# Nanobody substitutions against a catechol 2,3-dioxygenase-like enzyme

The target is a catechol 2,3-dioxygenase-like lactoylglutathione lyase family enzyme.

Target sequence: MDTASVRYFVHDVDSSVGFYTGHLGFEVAFRAAGGFAVLSRGPLRLLLSATGGSGGATRPAADGRRPGPGGWNRIQISVDDLDGVVDELRSAGADFRNEIVVGNGGRQILLDDPSGNPVELFEPAAR

Starting nanobody (VHH), numbered sequentially along the chain: QLQLVESGGGLVQPGGSLRLSCEASGFTFIFSVMGWYRQAPGKQRELVAYILGESYKEYADSVKGRFTISRDNAKNTVYLQMNSLRPEDTAIYYCAKLRMRDGVPYVSYWGKGTPVTVSS

Predicted complex (target, then binder):
Amino acid sequence: MDTASVRYFVHDVDSSVGFYTGHLGFEVAFRAAGGFAVLSRGPLRLLLSATGGSGGATRPAADGRRPGPGGWNRIQISVDDLDGVVDELRSAGADFRNEIVVGNGGRQILLDDPSGNPVELFEPAAR
Amino acid sequence: QLQLVESGGGLVQPGGSLRLSCEASGFTFIFSVMGWYRQAPGKQRELVAYILGESYKEYADSVKGRFTISRDNAKNTVYLQMNSLRPEDTAIYYCAKLRMRDGVPYVSYWGKGTPVTVSS
């Protein structure tokens, strides 16, 4: 059975690989010249495509709009100690879109990667 | 604590060159977006250039072909090489740590600035 993947457009693949592997527990599954990498974290596959790269996914839309980072749709990463992870990321200079939000299912915050893609850090409520 | 310290500014004749340096501390430099802004007397601060990673670079139209942004991650330092300087390049130059949102850079932290004067 094929797994689903998520594609993020990034401005620089090497620095983005460093960010996800250094802070968020990803590992490199595949890395190609020309601005493409595949990262994995458990069952999640994250495709990193450089804006302006050579792959088909980077081509402009029919109306001329170019693929790019940003927006609100995001990968979600479950963490055991949200306060601790957030403190470490802030100390490393990472940027967040908000403060920790408390909801019925747990707590969350939106982290930006270096290109401005959102990553949700989620701490489930106790079981 | 986050710090950005610029150096390398000064007085130079038209046509001359300067290299600005900005030493960063208090954050993971290699993951950061770094940039240079400038403010001429009586004007708003304006973006000059920014760099993400080692190779993704953007420049203001007024400086393309004359200025080059670069970084040395081992020294936590970003540079601005300014060639073919003109009197209109006279300004206080600020290093900045940036964040990217929807393809647009925003300043998250300003340096103190280093003055550059281009005059005969």
């Amino acid at each position: 059975m094929d797994t689903a993947s998520v594609r993020y457009f990034v401005h620089d693949v090497d620095s983005s690989v460093g960010f996800y592997t250094g802070h968020l527990g990803f590992e490199v599954a595949f890395r190609a010249a020309g601005g493409f990498a595949v990262l994995s974290r458990g069952p999640l596959r994250l495709l990193l495509s450089a804006t302006g790269g050579s792959g088909g996914a980077t081509r402009p839309a029919a109306d001329g709009r170019r693929p790019g980072p940003g927006g609100w749709n995001r990968i979600q990463i479950s963490v055991d100690d949200l306060d601790g992870v957030v403190d470490e990321l802030r100390s490393a200079g990472a940027d967040f879109r908000n403060e920790i939000v408390v909801g019925n299912g747990g707590r969350q915050i939106l982290l930006d990667d270096p290109s401005g893609n959102p990553v949700e850090l989620f701490e489930p409520a106790a079981r | 604590q986050l710090q950005l310290v610029e150096s390398g500014g000064g007085l130079v004749q038209p046509g001359g060159s300067l290299r600005l340096s900005c030493e960063a501390s208090g954050f993971t430099f290699i993951f950061s977006v770094m940039g240079w802004y400038r403010q001429a007397p009586g004007k708003q601060r304006e973006l000059v250039a920014y760099i993400l990673g080692e190779s993704y670079k953007e420049y203001a139209d007024s400086v393309k072909g004359r200025f080059t942004i670069s970084r040395d991650n081992a020294k936590n330092t970003v540079y601005l090489q300014m060639n073919s300087l003109r009197p209109e390049d006279t300004a206080i130059y600020y290093c900045a740590k940036l964040r990217m949102r929807d393809g647009v850079p925003y300043v998250s932290y300003w340096g103190k600035g280093t003055p550059v004067t281009v005059s005969s």

All structures and binding outcomes here are computed predictions, with no experimental measurements behind them.

## 1. T28L

If T28L goes ahead, the incumbent, here the starting nanobody, is predicted to remain the better binder. The substitution replaces a small hydroxyl-bearing side chain in CDR1 with a larger hydrophobic one. Neither design is placed reliably on the target, so contacts cannot explain the loss.

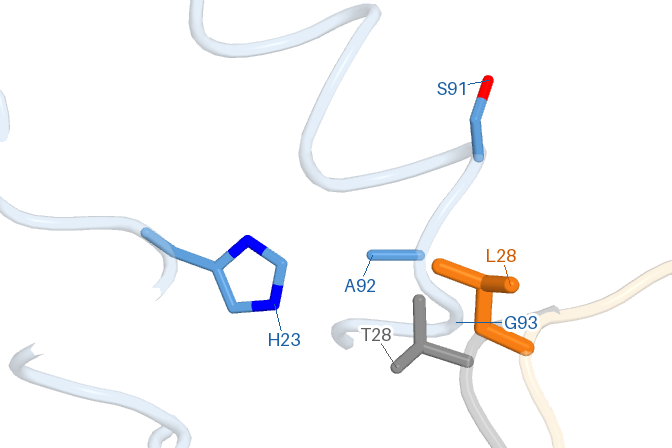
T28L near target His23, Ser91, Ala92 and Gly93, with the old side chain in gray, the new one in orange and target residues in blue. Dashes in these pictures mark polar contacts in a single prediction; the text counts only contacts that most of the models share.

## 2. R101G

The computed verdict on R101G is detrimental, and Arg101 stays. Glycine removes a long, positively charged side chain from CDR3 and gives the backbone more freedom. Either change could matter, but the binding geometry is too uncertain, before and after, to tell.

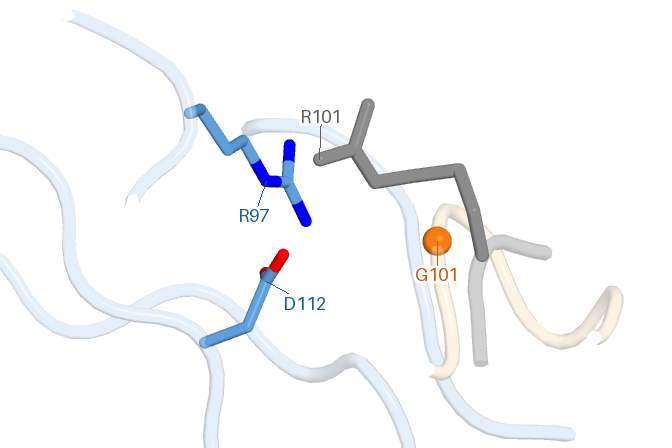
R101G with target Arg97 and Asp112.

## 3. S55G

Adding S55G to the binder is expected to weaken binding, so Ser55 is retained. This CDR2 position loses its hydroxyl group and becomes more flexible. With no dependable arrangement for either complex, the result cannot be traced to a contact.

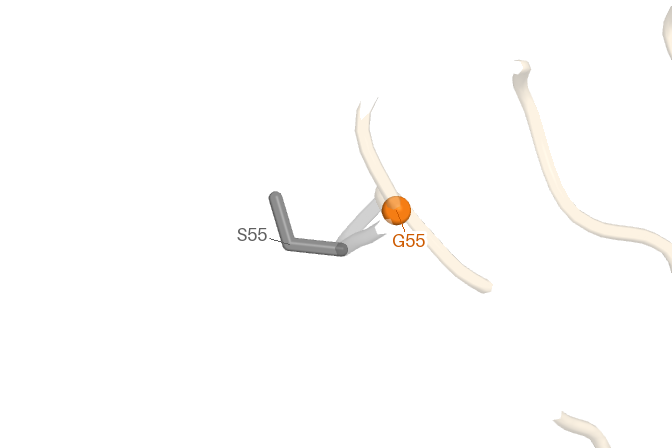
S55G, with the old binder laid onto the new pose and no target residue close enough to draw.

## 4. K97H

If you make K97H, predicted binding goes down, and the incumbent keeps Lys97. Histidine puts a shorter, mostly neutral ring in place of a flexible, positive side chain in CDR3. Lost reach or charge may be responsible, though neither model settles on the target well enough to show it.

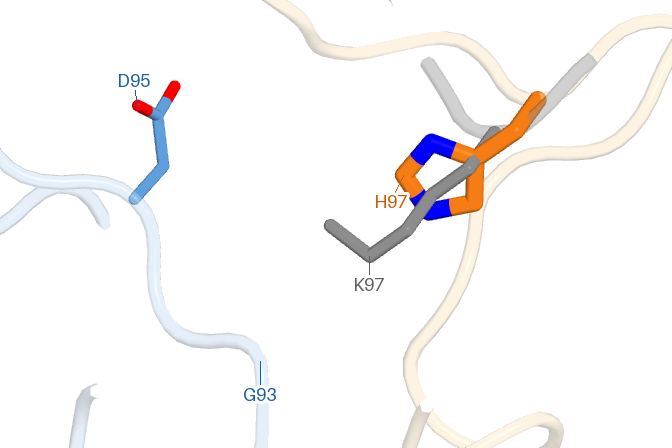
K97H with target Gly93 and Asp95.

## 5. E58K

If E58K goes ahead, the incumbent is predicted to be outperformed, and this variant takes its place. With the charge reversed at this CDR2 position, the nanobody adopts a credible pose for the first time.

Binder Lys58 itself has no persistent contact with the target, so no direct interaction explains the gain. A more favorable overall charge is one possibility.

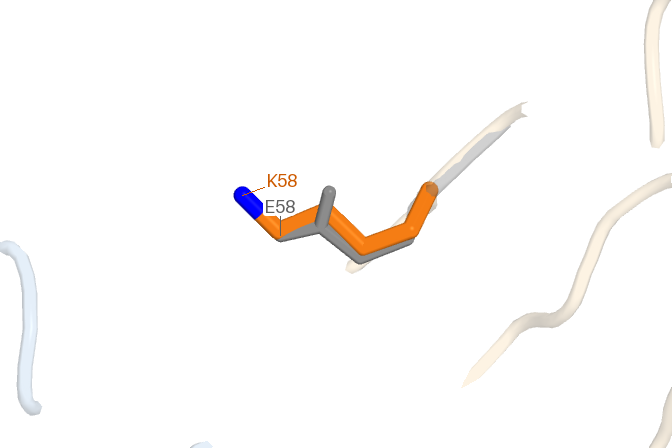
E58K, with no target residue near enough to draw.

## 6. F27M

The computed verdict on F27M is inconsequential, and the E58K incumbent stands. In CDR1, Phe27 only grazes target Ser91, Ala92 and Gly93, where a helix gives way to a loop, and Met27 does the same. So light a contact appears not to distinguish an aromatic ring from a flexible hydrophobic chain.

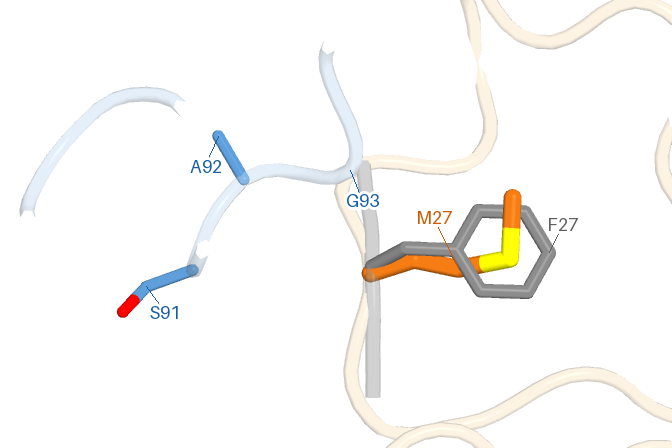
F27M with target Ser91, Ala92 and Gly93.

## 7. T28I

Adding T28I is predicted to make binding weaker, so it is not carried forward. Binder Thr28 rests against target Ala92 and hydrogen-bonds to its backbone through both its own backbone and its hydroxyl. Ile28 preserves the packing and the bond between backbones, but has no hydroxyl to offer.

The missing side-chain bond is a plausible cause. Leucine also fares worse here, which fits a preference for a small polar residue over a larger hydrophobic one.

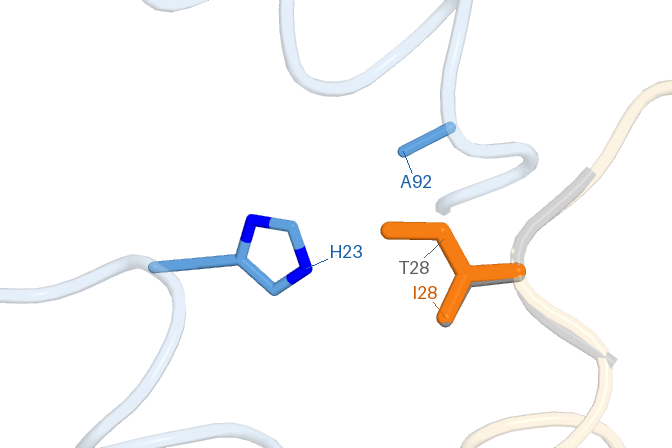
T28I with target His23 and Ala92.

## 8. D102N

If you make D102N, predicted binding drops sharply, and Asp102 stays. In the incumbent, this CDR3 aspartate hydrogen-bonds to the backbone of Gly71 in a target loop. With asparagine, the nanobody no longer has a well-defined position on the target.

The two side chains are close in size, which suggests that the charge or the strong hydrogen-bond acceptance of the carboxylate is what counts.

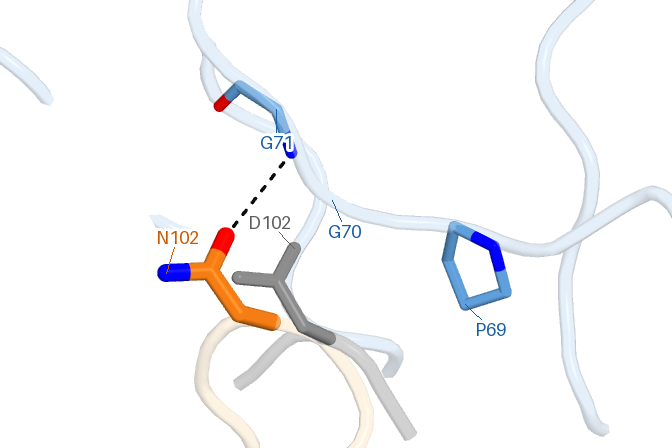
D102N with target Pro69, Gly70 and Gly71.

## 9. S108N

If S108N goes ahead, the incumbent is predicted to be roughly matched, and it keeps its place. Ser108 in CDR3 makes only glancing contact with target Asp95, whereas the longer Asn108 forms a hydrogen bond to it.

An extra hydrogen bond need not improve a design. Polar groups give up bonds to water when they pair, and that cost may cancel the benefit here.

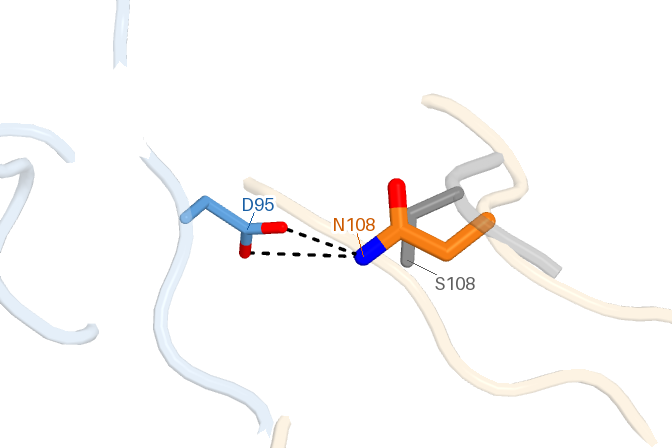
S108N with target Asp95.

## 10. M100Y

The computed verdict on M100Y is strongly detrimental, so Met100 is retained. This CDR3 methionine lies against Ser115 in a target loop, while the tyrosine variant cannot be placed with any certainty. Methionine can bend to follow a surface, and a broad, rigid ring may not fit the same space.

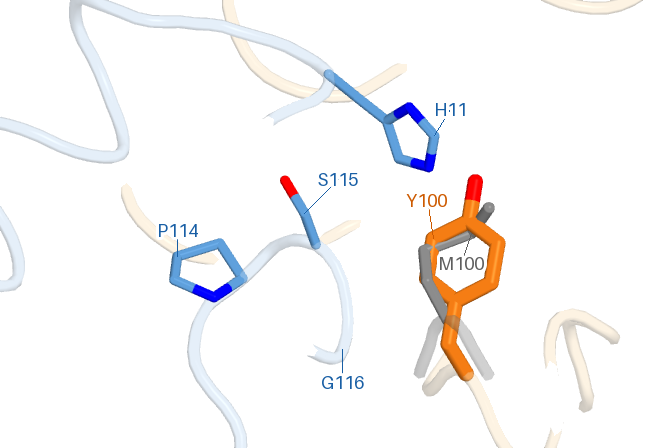
M100Y with target His11, Pro114, Ser115 and Gly116.

## 11. F31Y

Adding F31Y is expected to tighten binding, and the incumbent becomes E58K+F31Y. Phe31 in CDR1 sits against a helical patch formed by target Gly18, Phe19 and His23. Tyr31 keeps that packing and adds a hydrogen bond from its hydroxyl to the backbone of Gly18.

Nearby, binder Thr28 loses its side-chain bond to target Ala92. The net gain suggests that a hydrogen bond from an already well-seated ring more than makes up for this.

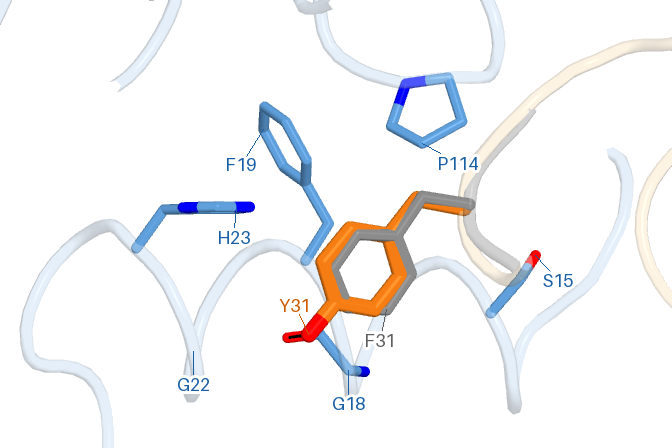
F31Y with target residues including Gly18, Phe19 and His23.

## 12. G26H

If you make G26H, modelled binding goes down, and Gly26 stays. At this CDR1 position, glycine and histidine alike only brush target Ser91. Elsewhere, binder Thr28 regains its bond to the backbone of target Ala92, and binder Met100 picks up contact with target His11.

These added contacts do not explain a loss. The loop may rely on a backbone shape that glycine adopts more easily.

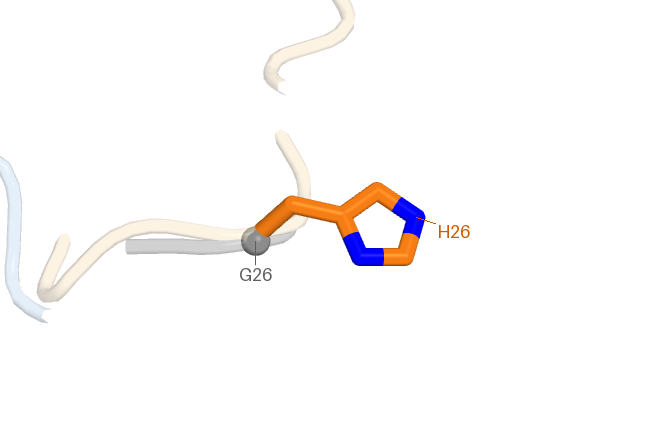
G26H, with no target residue within drawing distance.

## 13. Y31L

If Y31L goes ahead, the incumbent is predicted to be by far the better binder, so Tyr31 remains. Leucine lacks both the ring that covers target Gly18, Phe19 and His23 and the hydroxyl that bonds to Gly18, and the modelled pose becomes unreliable.

Phenylalanine supports a pose without that hydroxyl, so the flat aromatic surface is probably the greater loss. Hydrophobicity alone seems insufficient for this patch.

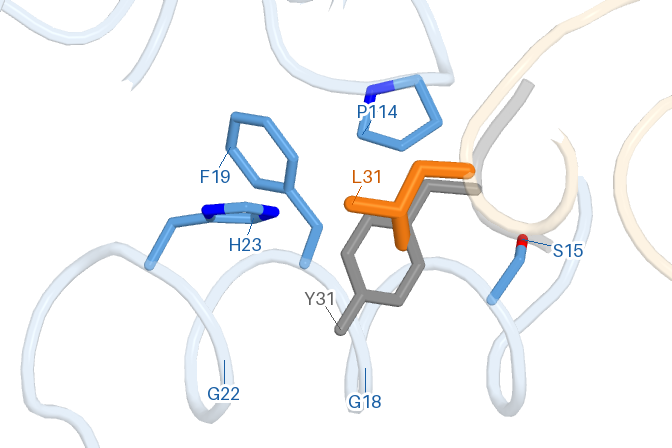
Y31L with target residues including Gly18, Phe19 and His23.

## 14. Y56S

The computed verdict on Y56S is heavily detrimental, and the incumbent is unchanged. Tyr56 in CDR2 both leans on target His11 and hydrogen-bonds to it, whereas the short Ser56 scarcely reaches His11 and Asp12.

Binder Leu52 also loses its packing against target Asp12, and a new contact between binder Met100 and target His11 does not compensate. The tyrosine appears to help seat this part of CDR2, although the variant does not separate the roles of its ring and its hydrogen bond.

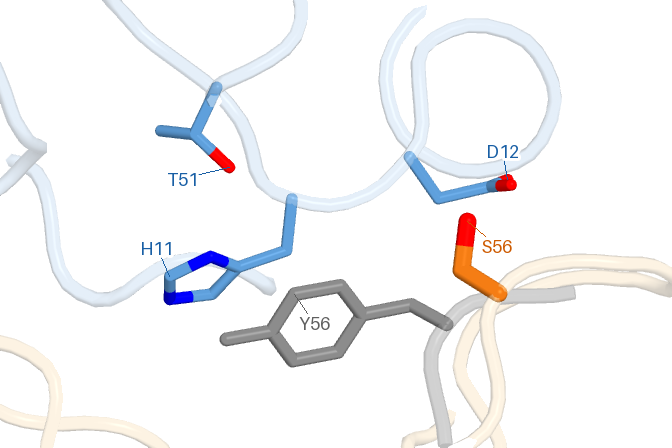
Y56S with target His11, Asp12 and Thr51.

## 15. D102A

Adding D102A is predicted to weaken binding, so Asp102 is kept. The CDR3 hydrogen bond to the backbone of target Gly71 disappears, leaving Ala102 in faint contact with target Pro69. Binder Thr28 recovers its bond to target Ala92 and binder Met100 meets target His11, without offsetting the loss.

Both alanine and asparagine fall short here, which points to the carboxylate. The contacts do not show why alanine, tried on a later incumbent, costs less.

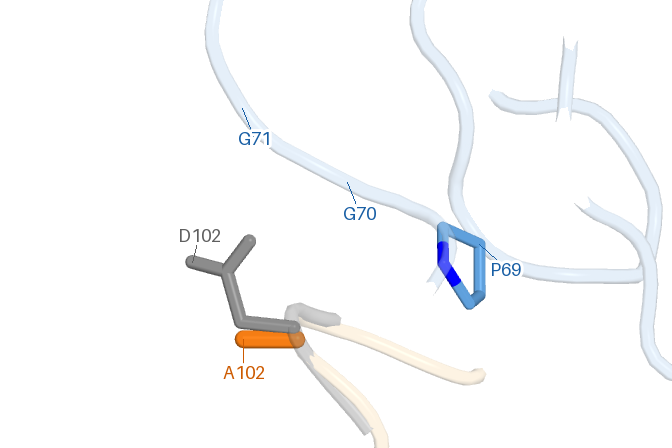
D102A with target Pro69, Gly70 and Gly71.

## 16. I30P

If you make I30P, predicted binding goes up, and the incumbent becomes E58K+F31Y+I30P. Ile30 and Pro30 in CDR1 each just skim target Ser15, and binder Thr28 loses its packing against target Ala92, so the contacts do not account for the improvement.

Proline restricts the backbone. It may hold CDR1 in a shape that presents the neighboring Tyr31 to the target helix.

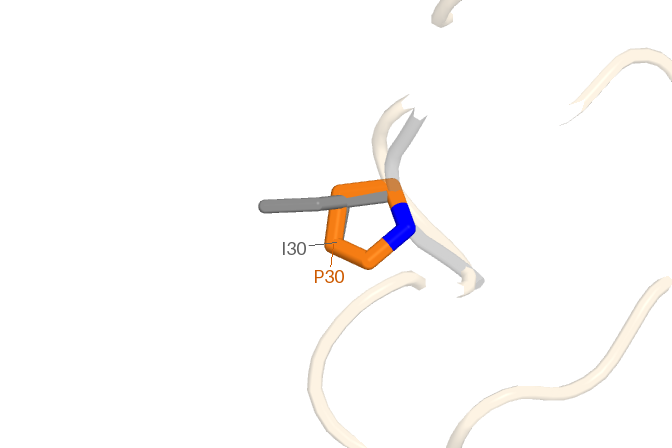
I30P, with no target residue close enough to show.

## 17. R101G

If R101G goes ahead on this incumbent, the variant is predicted to bind far more weakly, and Arg101 stays. The CDR3 arginine forms a salt bridge with target Asp112 and lies along target Arg97, despite their shared positive charge. Gly101 has no lasting contact with the target.

The salt bridge and packing apparently outweigh the repulsion, and glycine may also loosen the loop. The same substitution costs less in the starting nanobody, perhaps because that design has no settled interface to disrupt.

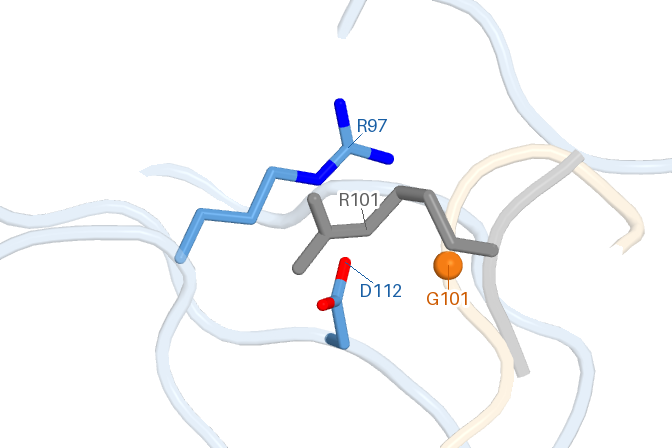
R101G beside target Arg97 and Asp112.

## The resulting design

The best design is I30P+F31Y+E58K. It is predicted to bind far better than the starting nanobody, with moderate confidence in the modelled interface.

Final sequence: QLQLVESGGGLVQPGGSLRLSCEASGFTFPYSVMGWYRQAPGKQRELVAYILGESYKKYADSVKGRFTISRDNAKNTVYLQMNSLRPEDTAIYYCAKLRMRDGVPYVSYWGKGTPVTVSS

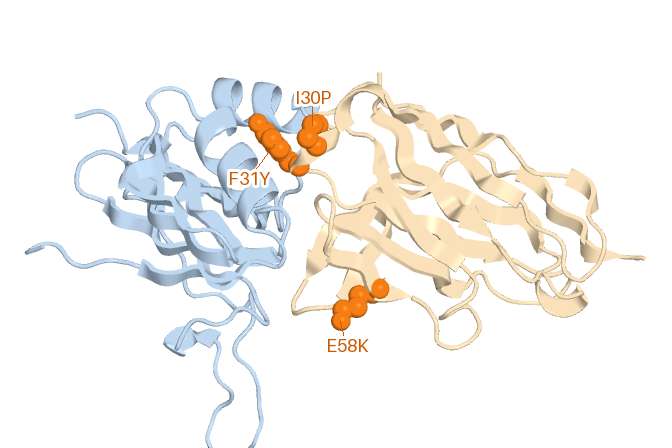
The whole final complex, with the target in pale blue, the binder in pale orange and the side chains changed by I30P+F31Y+E58K as orange spheres.

## What this target wants from a binder

The predictions favor aromatic side chains that can also hydrogen-bond at binder positions 31 and 56. Tyr31 covers target Gly18, Phe19 and His23, while Tyr56 engages target His11, with binder Leu52 alongside against target His11, Asp12 and Pro114. Position 28 favors a small polar residue: in the final model, Thr28 bonds to target Ala92 through its backbone and its hydroxyl, though the hydroxyl bond comes and goes between models.

In CDR3, the predictions favor keeping the charged residues. Binder Lys97 pairs with target Asp95 and bonds to the backbone of target Gly93, and binder Arg99 also rests against Asp95. Binder Arg101 pairs with target Asp112, and binder Asp102 bonds to the backbone of target Gly71. Among them, the flexible Met100 fits against target Ser115.

Away from the main contacts, the models prefer lysine at binder position 58, proline at 30 and glycine at 26, for reasons that remain uncertain. Methionine at 27 and asparagine at 108 are tolerated without benefit.

The predictions argue most strongly against removing the rings at binder positions 31 and 56, stripping the charged groups from 101 or 102, and placing tyrosine at 100. They also disfavor larger hydrophobic residues at 28 and, on the less certain evidence of the starting design, glycine at 55 and histidine at 97.